# Substitutions in a minibinder against a Streptomycetaceae regulatory protein

The target is a regulatory protein from Streptomycetaceae, or possibly one domain of it: MKTMPIDQSQAMLILASESRPHFKDRDGQQPAIDRATGAHLHLVDVMFAFNGRAEVITVKVPEPGLGKGLKVGLPVVFTGLVASAWENEINGKDRHGISLRADAVTAKAGA

Its site combines β-strands with neighbouring loops, and faces a helical, 63-residue minibinder that starts as: ESLPEIAAKVFIKALENGLDVENFPAYAELLKDADKEELDKLIEEQSEEIKEKAKSVLRSFNQ

Computed backbone of the complex, before any changes:
């Protein structure tokens, strides 16, 4: 299994950028499509703070899952946040990483 | 770009976006980590309205 759920219950998540459509190509001609929903994937940058450390993460969210009224600086919560491991070979070198996807992102109640 | 610099920028953006930052406990934690020099620089670049809001919020969190 290369896909794992992420427990965000003890993390602070703050929207760090406006969402933007995700494309497979550099020129923005080929939308990245979410296999689960068939919808156009968007990218959402959030500050993920946990255990006294924080980083900016980028999460893929299908367009219907984008909450309304989201502004940079708003505390947010993901629905169905998962991490997926990937690997490939680039220029004769093995590369690997983690990609993040969620079904939705919305404002965190009582933040 | 480092977390302390990003934290300062996110705080200012929240104020520009009209968010009631004082009501979000996350911002008290965020501002502990923010780069103080970057924050001061960003505040001075803002309109007088945002400058006053930023100073008021920072005073509130230092109590």

The binder's first helix runs from target Met47, Ala54 and Val56 in the strands to the target's Lys71–Pro75 loop. Its second helix meets target Met12, Ile14, Met47 and Gly73. All structures and binding effects here are computed, and none is measured. Each step makes substitutions in the current lead, the best binder so far, and is judged against it.

1. K9R replaces a first-helix lysine that has no lasting contact with the target. When it is applied, predicted binding should persist about unchanged. Arginine finds no stable partner either, which probably explains why, and the starting design remains the lead.

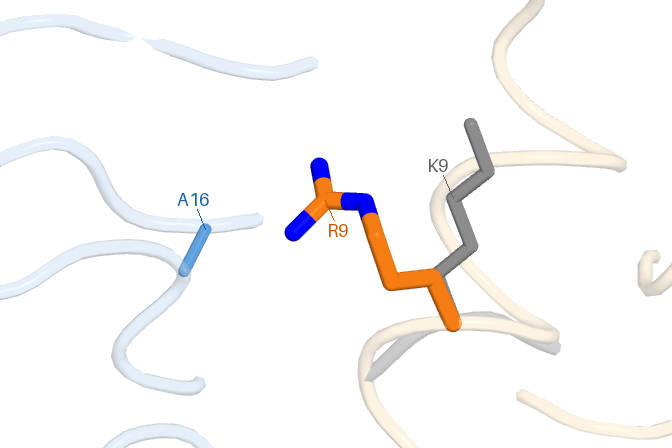
K9R is shown near target Ala16, with the old side chain gray, the new one orange and target residues blue. Here and below, any dashes link polar atoms that lie close in one sampled model; only those that persist from model to model count as bonds in the text.

2. L3I alters a first-helix leucine resting against target Met47 and Ala54. This form is predicted to grip about as tightly, and is not kept. Ile3 holds no consistent contact and binder Val10 leaves target Ala16, so the contacts do not explain the tie.

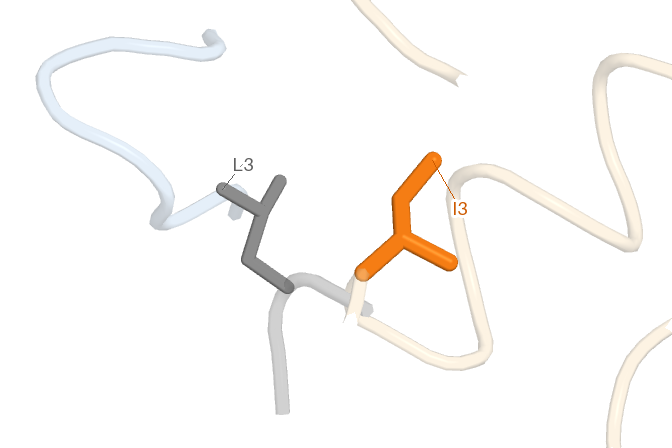
L3I is shown with the old binder laid onto the new pose and no target residue close enough to draw.

3. A14V enlarges a first-helix alanine lying against target Gly73. The substitution is computed to reduce affinity and is dropped. The binder can no longer be placed reliably, perhaps because a branched side chain cannot fit so near the target's backbone.

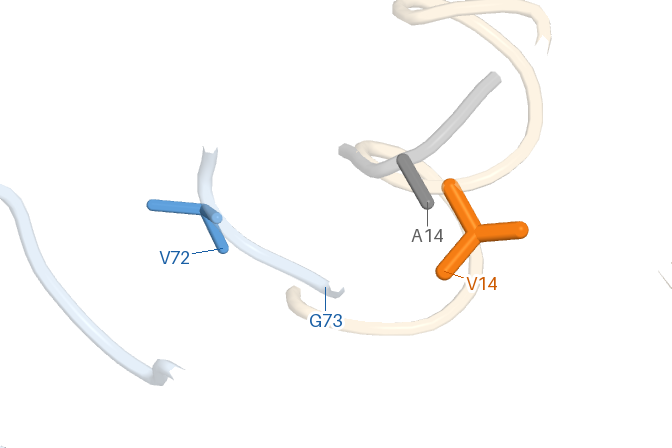
A14V is shown with target Val72 and Gly73.

4. D33F replaces a second-helix aspartate that has no regular partner on the target. Introducing it is predicted to raise binding greatly, and this becomes the current lead. Phe33 lies against target Ala49, Gly52, Arg53 and Ala54. The small residues there probably leave a shallow surface that a ring can cover, whereas a carboxylate would be costly to bury.

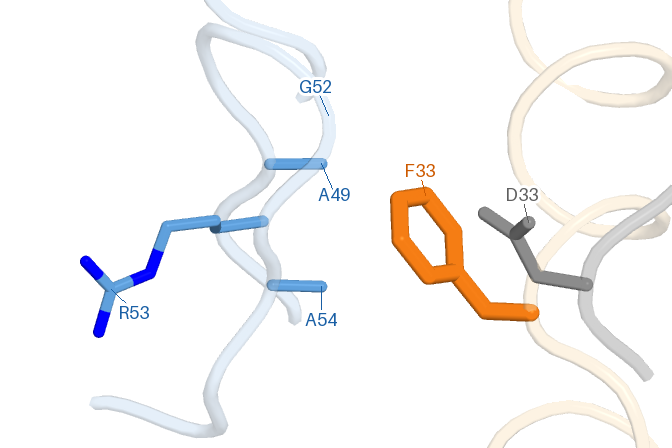
D33F is shown with target Ala49, Gly52, Arg53 and Ala54.

5. L3I and K9R are now made together, where Leu3 touches target Met47, Ala54 and Glu55 and Lys9 is still unengaged. Predicted binding goes up, and both are carried forward. Ile3 meets target Ala54, Glu55 and Val56, Arg9 grazes target Ala16, and binder Ile6 gains target Met47. Each was neutral alone in the starting design, so Phe33 may have changed how the binder sits, but neither can be credited separately.

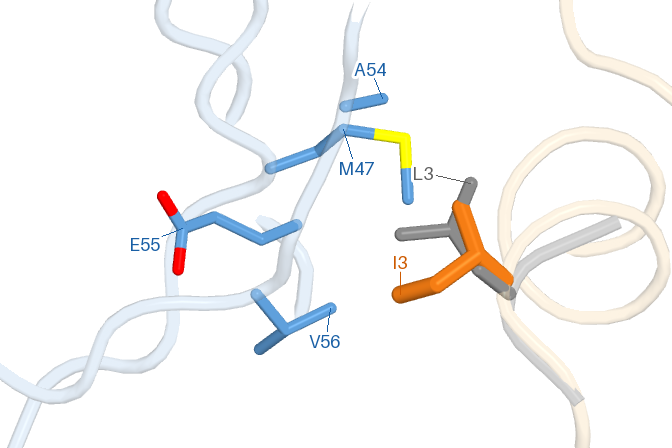
L3I is shown with target Met47, Ala54, Glu55 and Val56.

6. L30V shortens a second-helix leucine touching target Met12, Ile14 and Met47. The variant is expected to bind more weakly than the current lead and is set aside. Valine keeps the same partners, so the cost may lie in finer packing or in its lower helix propensity.

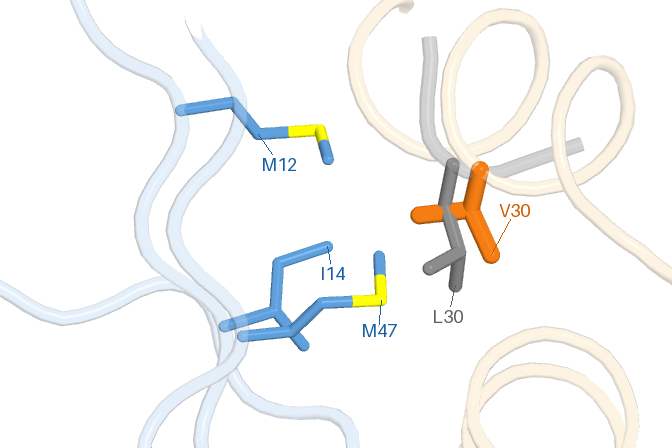
L30V is shown with target Met12, Ile14 and Met47.

7. A26T changes a second-helix alanine that contacts target Ile14. With it applied, modelled binding should hold about level, so the lead stands. Thr26 adds target Met12 and Pro75, but binder Leu30 loses target Met47, and the gains and losses may cancel.

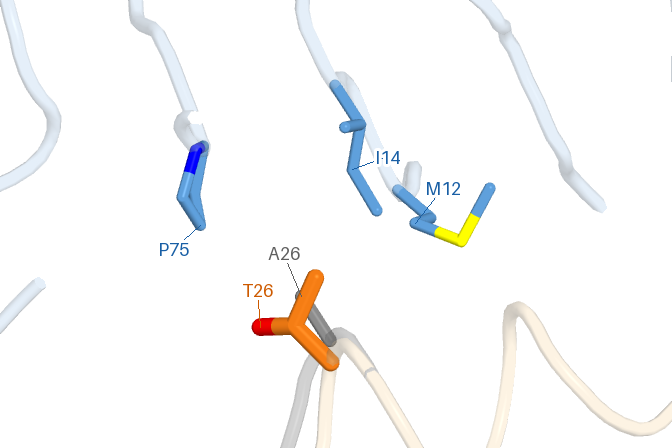
A26T is shown with target Met12, Ile14 and Pro75.

8. L30I returns to the leucine against target Met12, Ile14 and Met47. This form is predicted to grip far less tightly and is dropped. Ile30 loses target Met12, and binder Phe33 slips off target Ala49. Isoleucine and valine both branch at the β-carbon, which suggests that this helical position needs leucine's shape as well as its hydrophobicity.

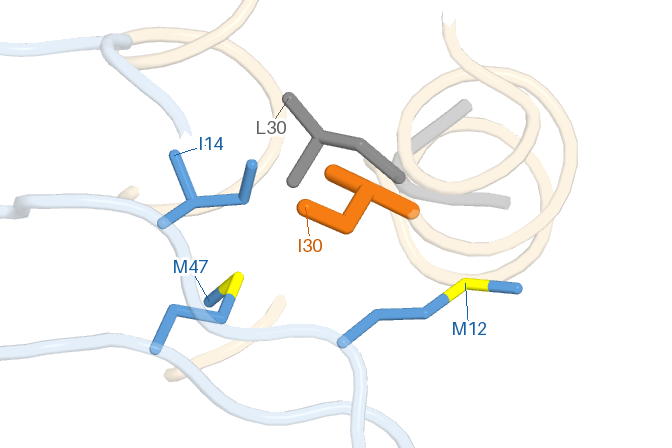
L30I is shown with target Met12, Ile14 and Met47.

9. A14L puts leucine in place of the alanine facing target Gly73. It is computed to be strongly affinity-reducing and is not kept. Leu14 still touches that glycine, but binder Ile3, Ile6 and Leu19 lose target Val56, Met47 and Gly73, respectively. As with valine, the extra bulk probably props the helix away.

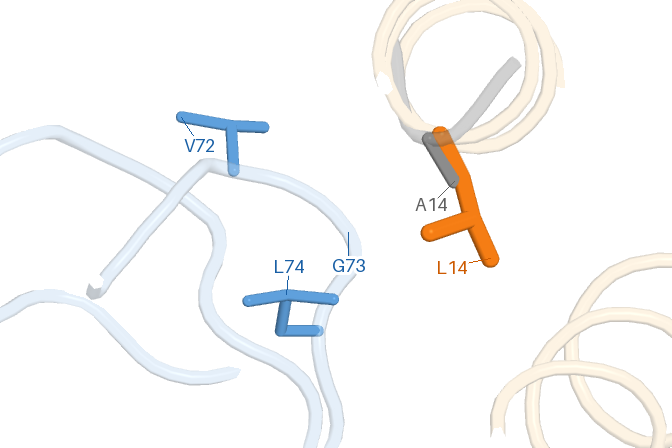
A14L is shown with target Val72, Gly73 and Leu74.

10. N17K replaces a first-helix asparagine that leans on target Lys71 and hydrogen-bonds to the backbone of target Val72. Introducing it is predicted to lower binding sharply, so asparagine stays. No dependable bound arrangement emerges. Lysine probably cannot reproduce the short amide's hydrogen bond, and its charge may repel target Lys71.

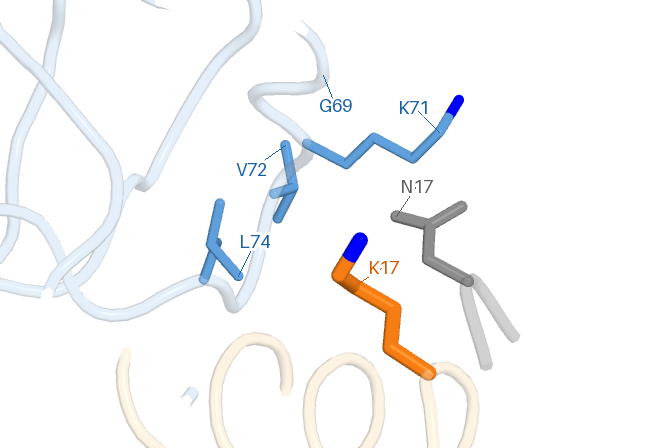
N17K is shown with target Gly69, Lys71, Val72 and Leu74.

11. R9W exchanges the arginine that skims target Ala16 for tryptophan. Predicted binding stays roughly put, and the lead keeps arginine. Trp9 reaches target Val72, but binder Ile3 and Phe24 shed contacts, possibly offsetting the ring's contribution.

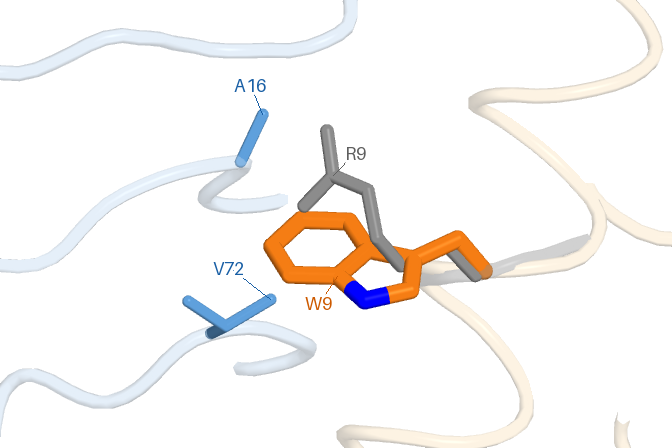
R9W is shown with target Ala16 and Val72.

12. F33L removes the ring covering target Ala49, Gly52, Arg53 and Ala54. The variant is expected to show weaker binding than the current lead, which keeps phenylalanine. Leu33 reaches only target Ala54. Taken with the aspartate result, this suggests that the patch rewards a broad, flat, nonpolar side chain.

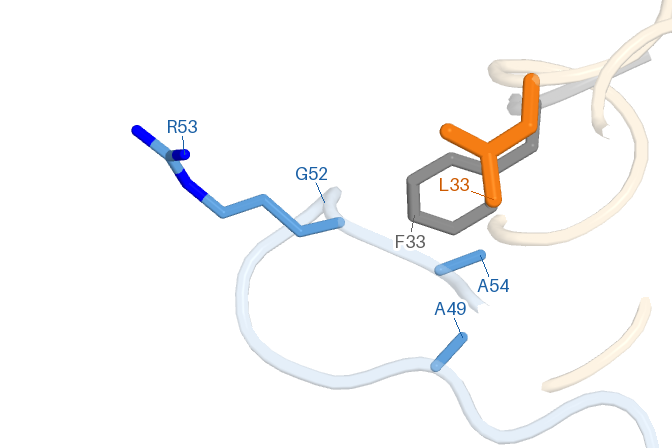
F33L is shown with target Ala49, Gly52, Arg53 and Ala54.

13. I6P changes a first-helix isoleucine seated on target Met47 and Val56. When it is applied, modelled binding should weaken greatly, and it is discarded. Pro6 retains both partners, but binder Ile3 loses target Glu55 and Val56. Proline lacks a backbone amide hydrogen and probably distorts the start of the helix.

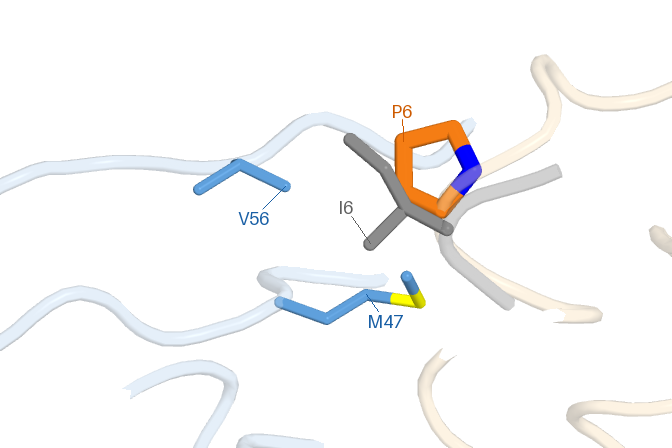
I6P is shown with target Met47 and Val56.

14. E29F replaces a second-helix glutamate touching target Met12. This form is predicted to hold the target much less tightly and is left behind. Phe29 keeps target Met12 and adds target Ala49, so the contacts do not account for the loss.

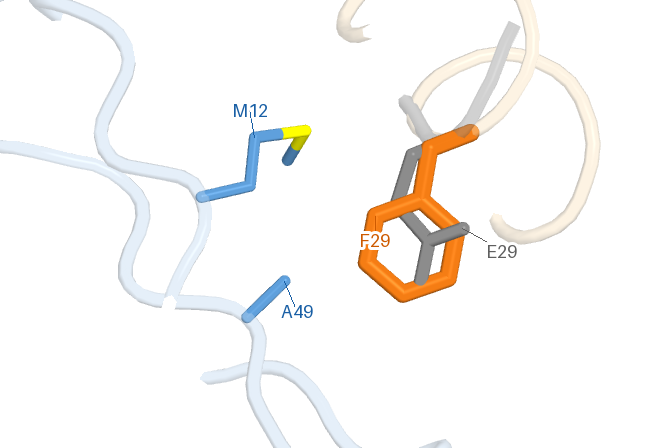
E29F is shown with target Met12 and Ala49.

15. K13Y and L30W together change the first-helix lysine on target Val72 and the leucine on target Met12, Ile14 and Met47. The pair is computed to reduce affinity severely, and neither is kept. The complex cannot be modelled with confidence. Tryptophan may overfill a position already sensitive to shape, but its effect cannot be separated from the tyrosine's.

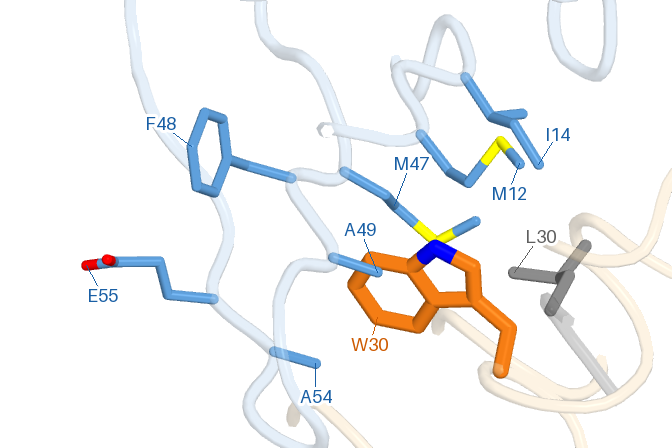
L30W is shown with target Met12, Ile14, Met47, Phe48, Ala49, Ala54 and Glu55.

16. I6Y and A14Y replace the isoleucine on target Met47 and Val56 and the alanine on target Gly73. Introducing them is predicted to lower binding greatly, leaving the lead unchanged. The binder's placement becomes uncertain. Crowding at binder position 14 would fit the valine and leucine results, although Tyr6 may also contribute.

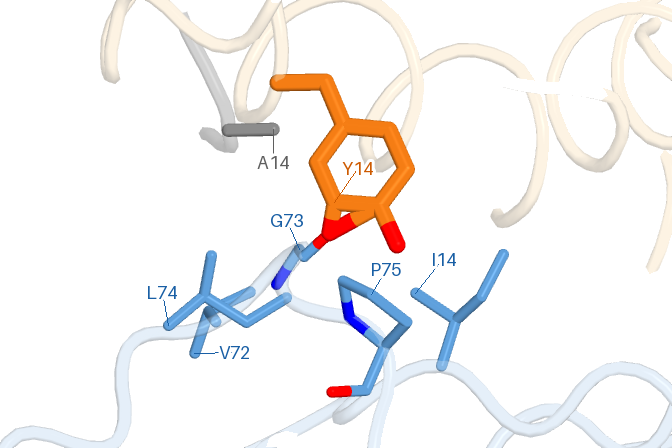
A14Y is shown with target Ile14, Val72, Gly73, Leu74 and Pro75.

17. V10I extends a first-helix valine in contact with target Ala16. Predicted binding stays about where it is, and valine is retained. Ile10 also reaches target Met47, while binder Ile3 and Phe24 give up contacts, so there seems to be room for the extra carbon without a net benefit.

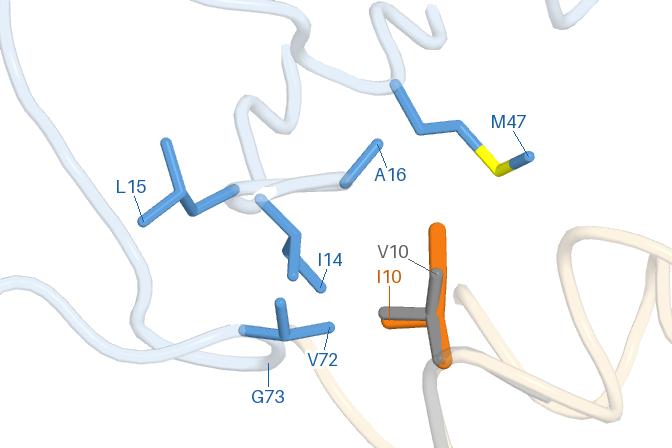
V10I is shown with target Ile14, Leu15, Ala16, Met47, Val72 and Gly73.

18. L19V shortens a leucine that touches target Gly73 and Leu74 from the loop after the binder's first helix. The variant is expected to bind more strongly than the current lead and replaces it. Val19 touches only target Leu74, and binder Phe24 loses contacts. However, binder Ile3 gains target Met47, binder Val10 gains target Ile14, and binder Arg9 hydrogen-bonds to the backbone of target Ala16. A smaller side chain may let the helix settle better, though the latter two gains also appear in the disfavored L30V and L30I variants and cannot be the whole explanation.

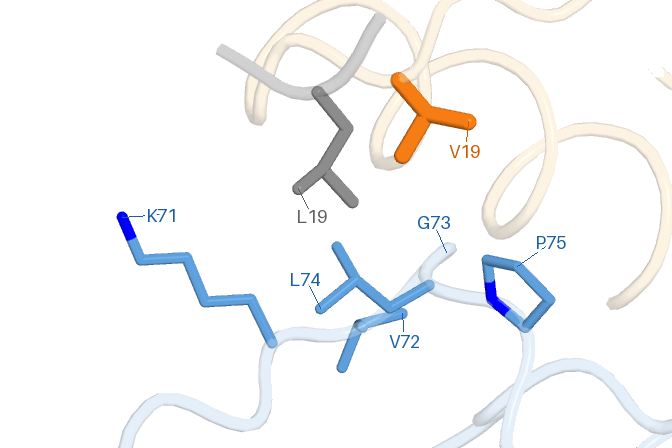
L19V is shown with target Lys71, Val72, Gly73, Leu74 and Pro75.

The best design overall carries L3I, K9R, L19V and D33F. Its interface is modelled with confidence, and it is predicted to bind far better than the start.

Its sequence is: ESIPEIAARVFIKALENGVDVENFPAYAELLKFADKEELDKLIEEQSEEIKEKAKSVLRSFNQ

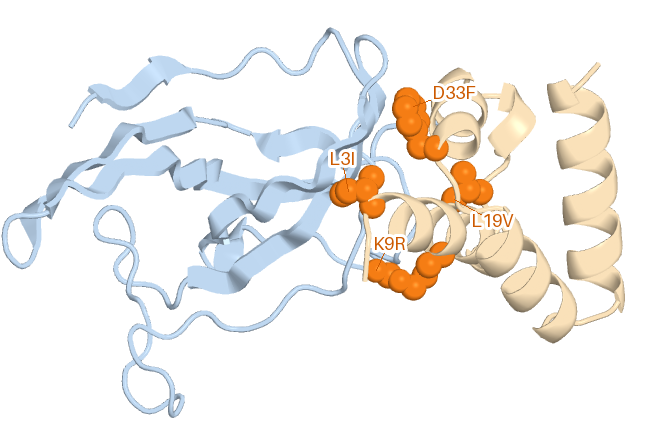
The whole final complex is shown with the target pale blue, the binder pale orange and the side chains that differ from the start as orange spheres.

Against this target, the predictions favor a largely nonpolar face with closely matched shapes. The clearest gain comes from phenylalanine at binder position 33, spread over target Ala49, Gly52, Arg53 and Ala54. Binder Ile3, Ile6 and Leu30 supply aliphatic packing around target Met47, with Ile3 favored only in company with Arg9 and Phe33. Along the target's Lys71–Leu74 stretch, the binder does best with a small alanine at 14, a backbone-bonding asparagine at 17 and a compact valine at 19. Binder positions 9, 10 and 26 tolerate the alternatives tried.

In the binder, the predictions argue against bulk at 14, β-branching at 30, proline at 6, lysine at 17 and phenylalanine at 29. They also suggest judging a side chain by how the whole binder sits, since an added local contact often brings no predicted gain.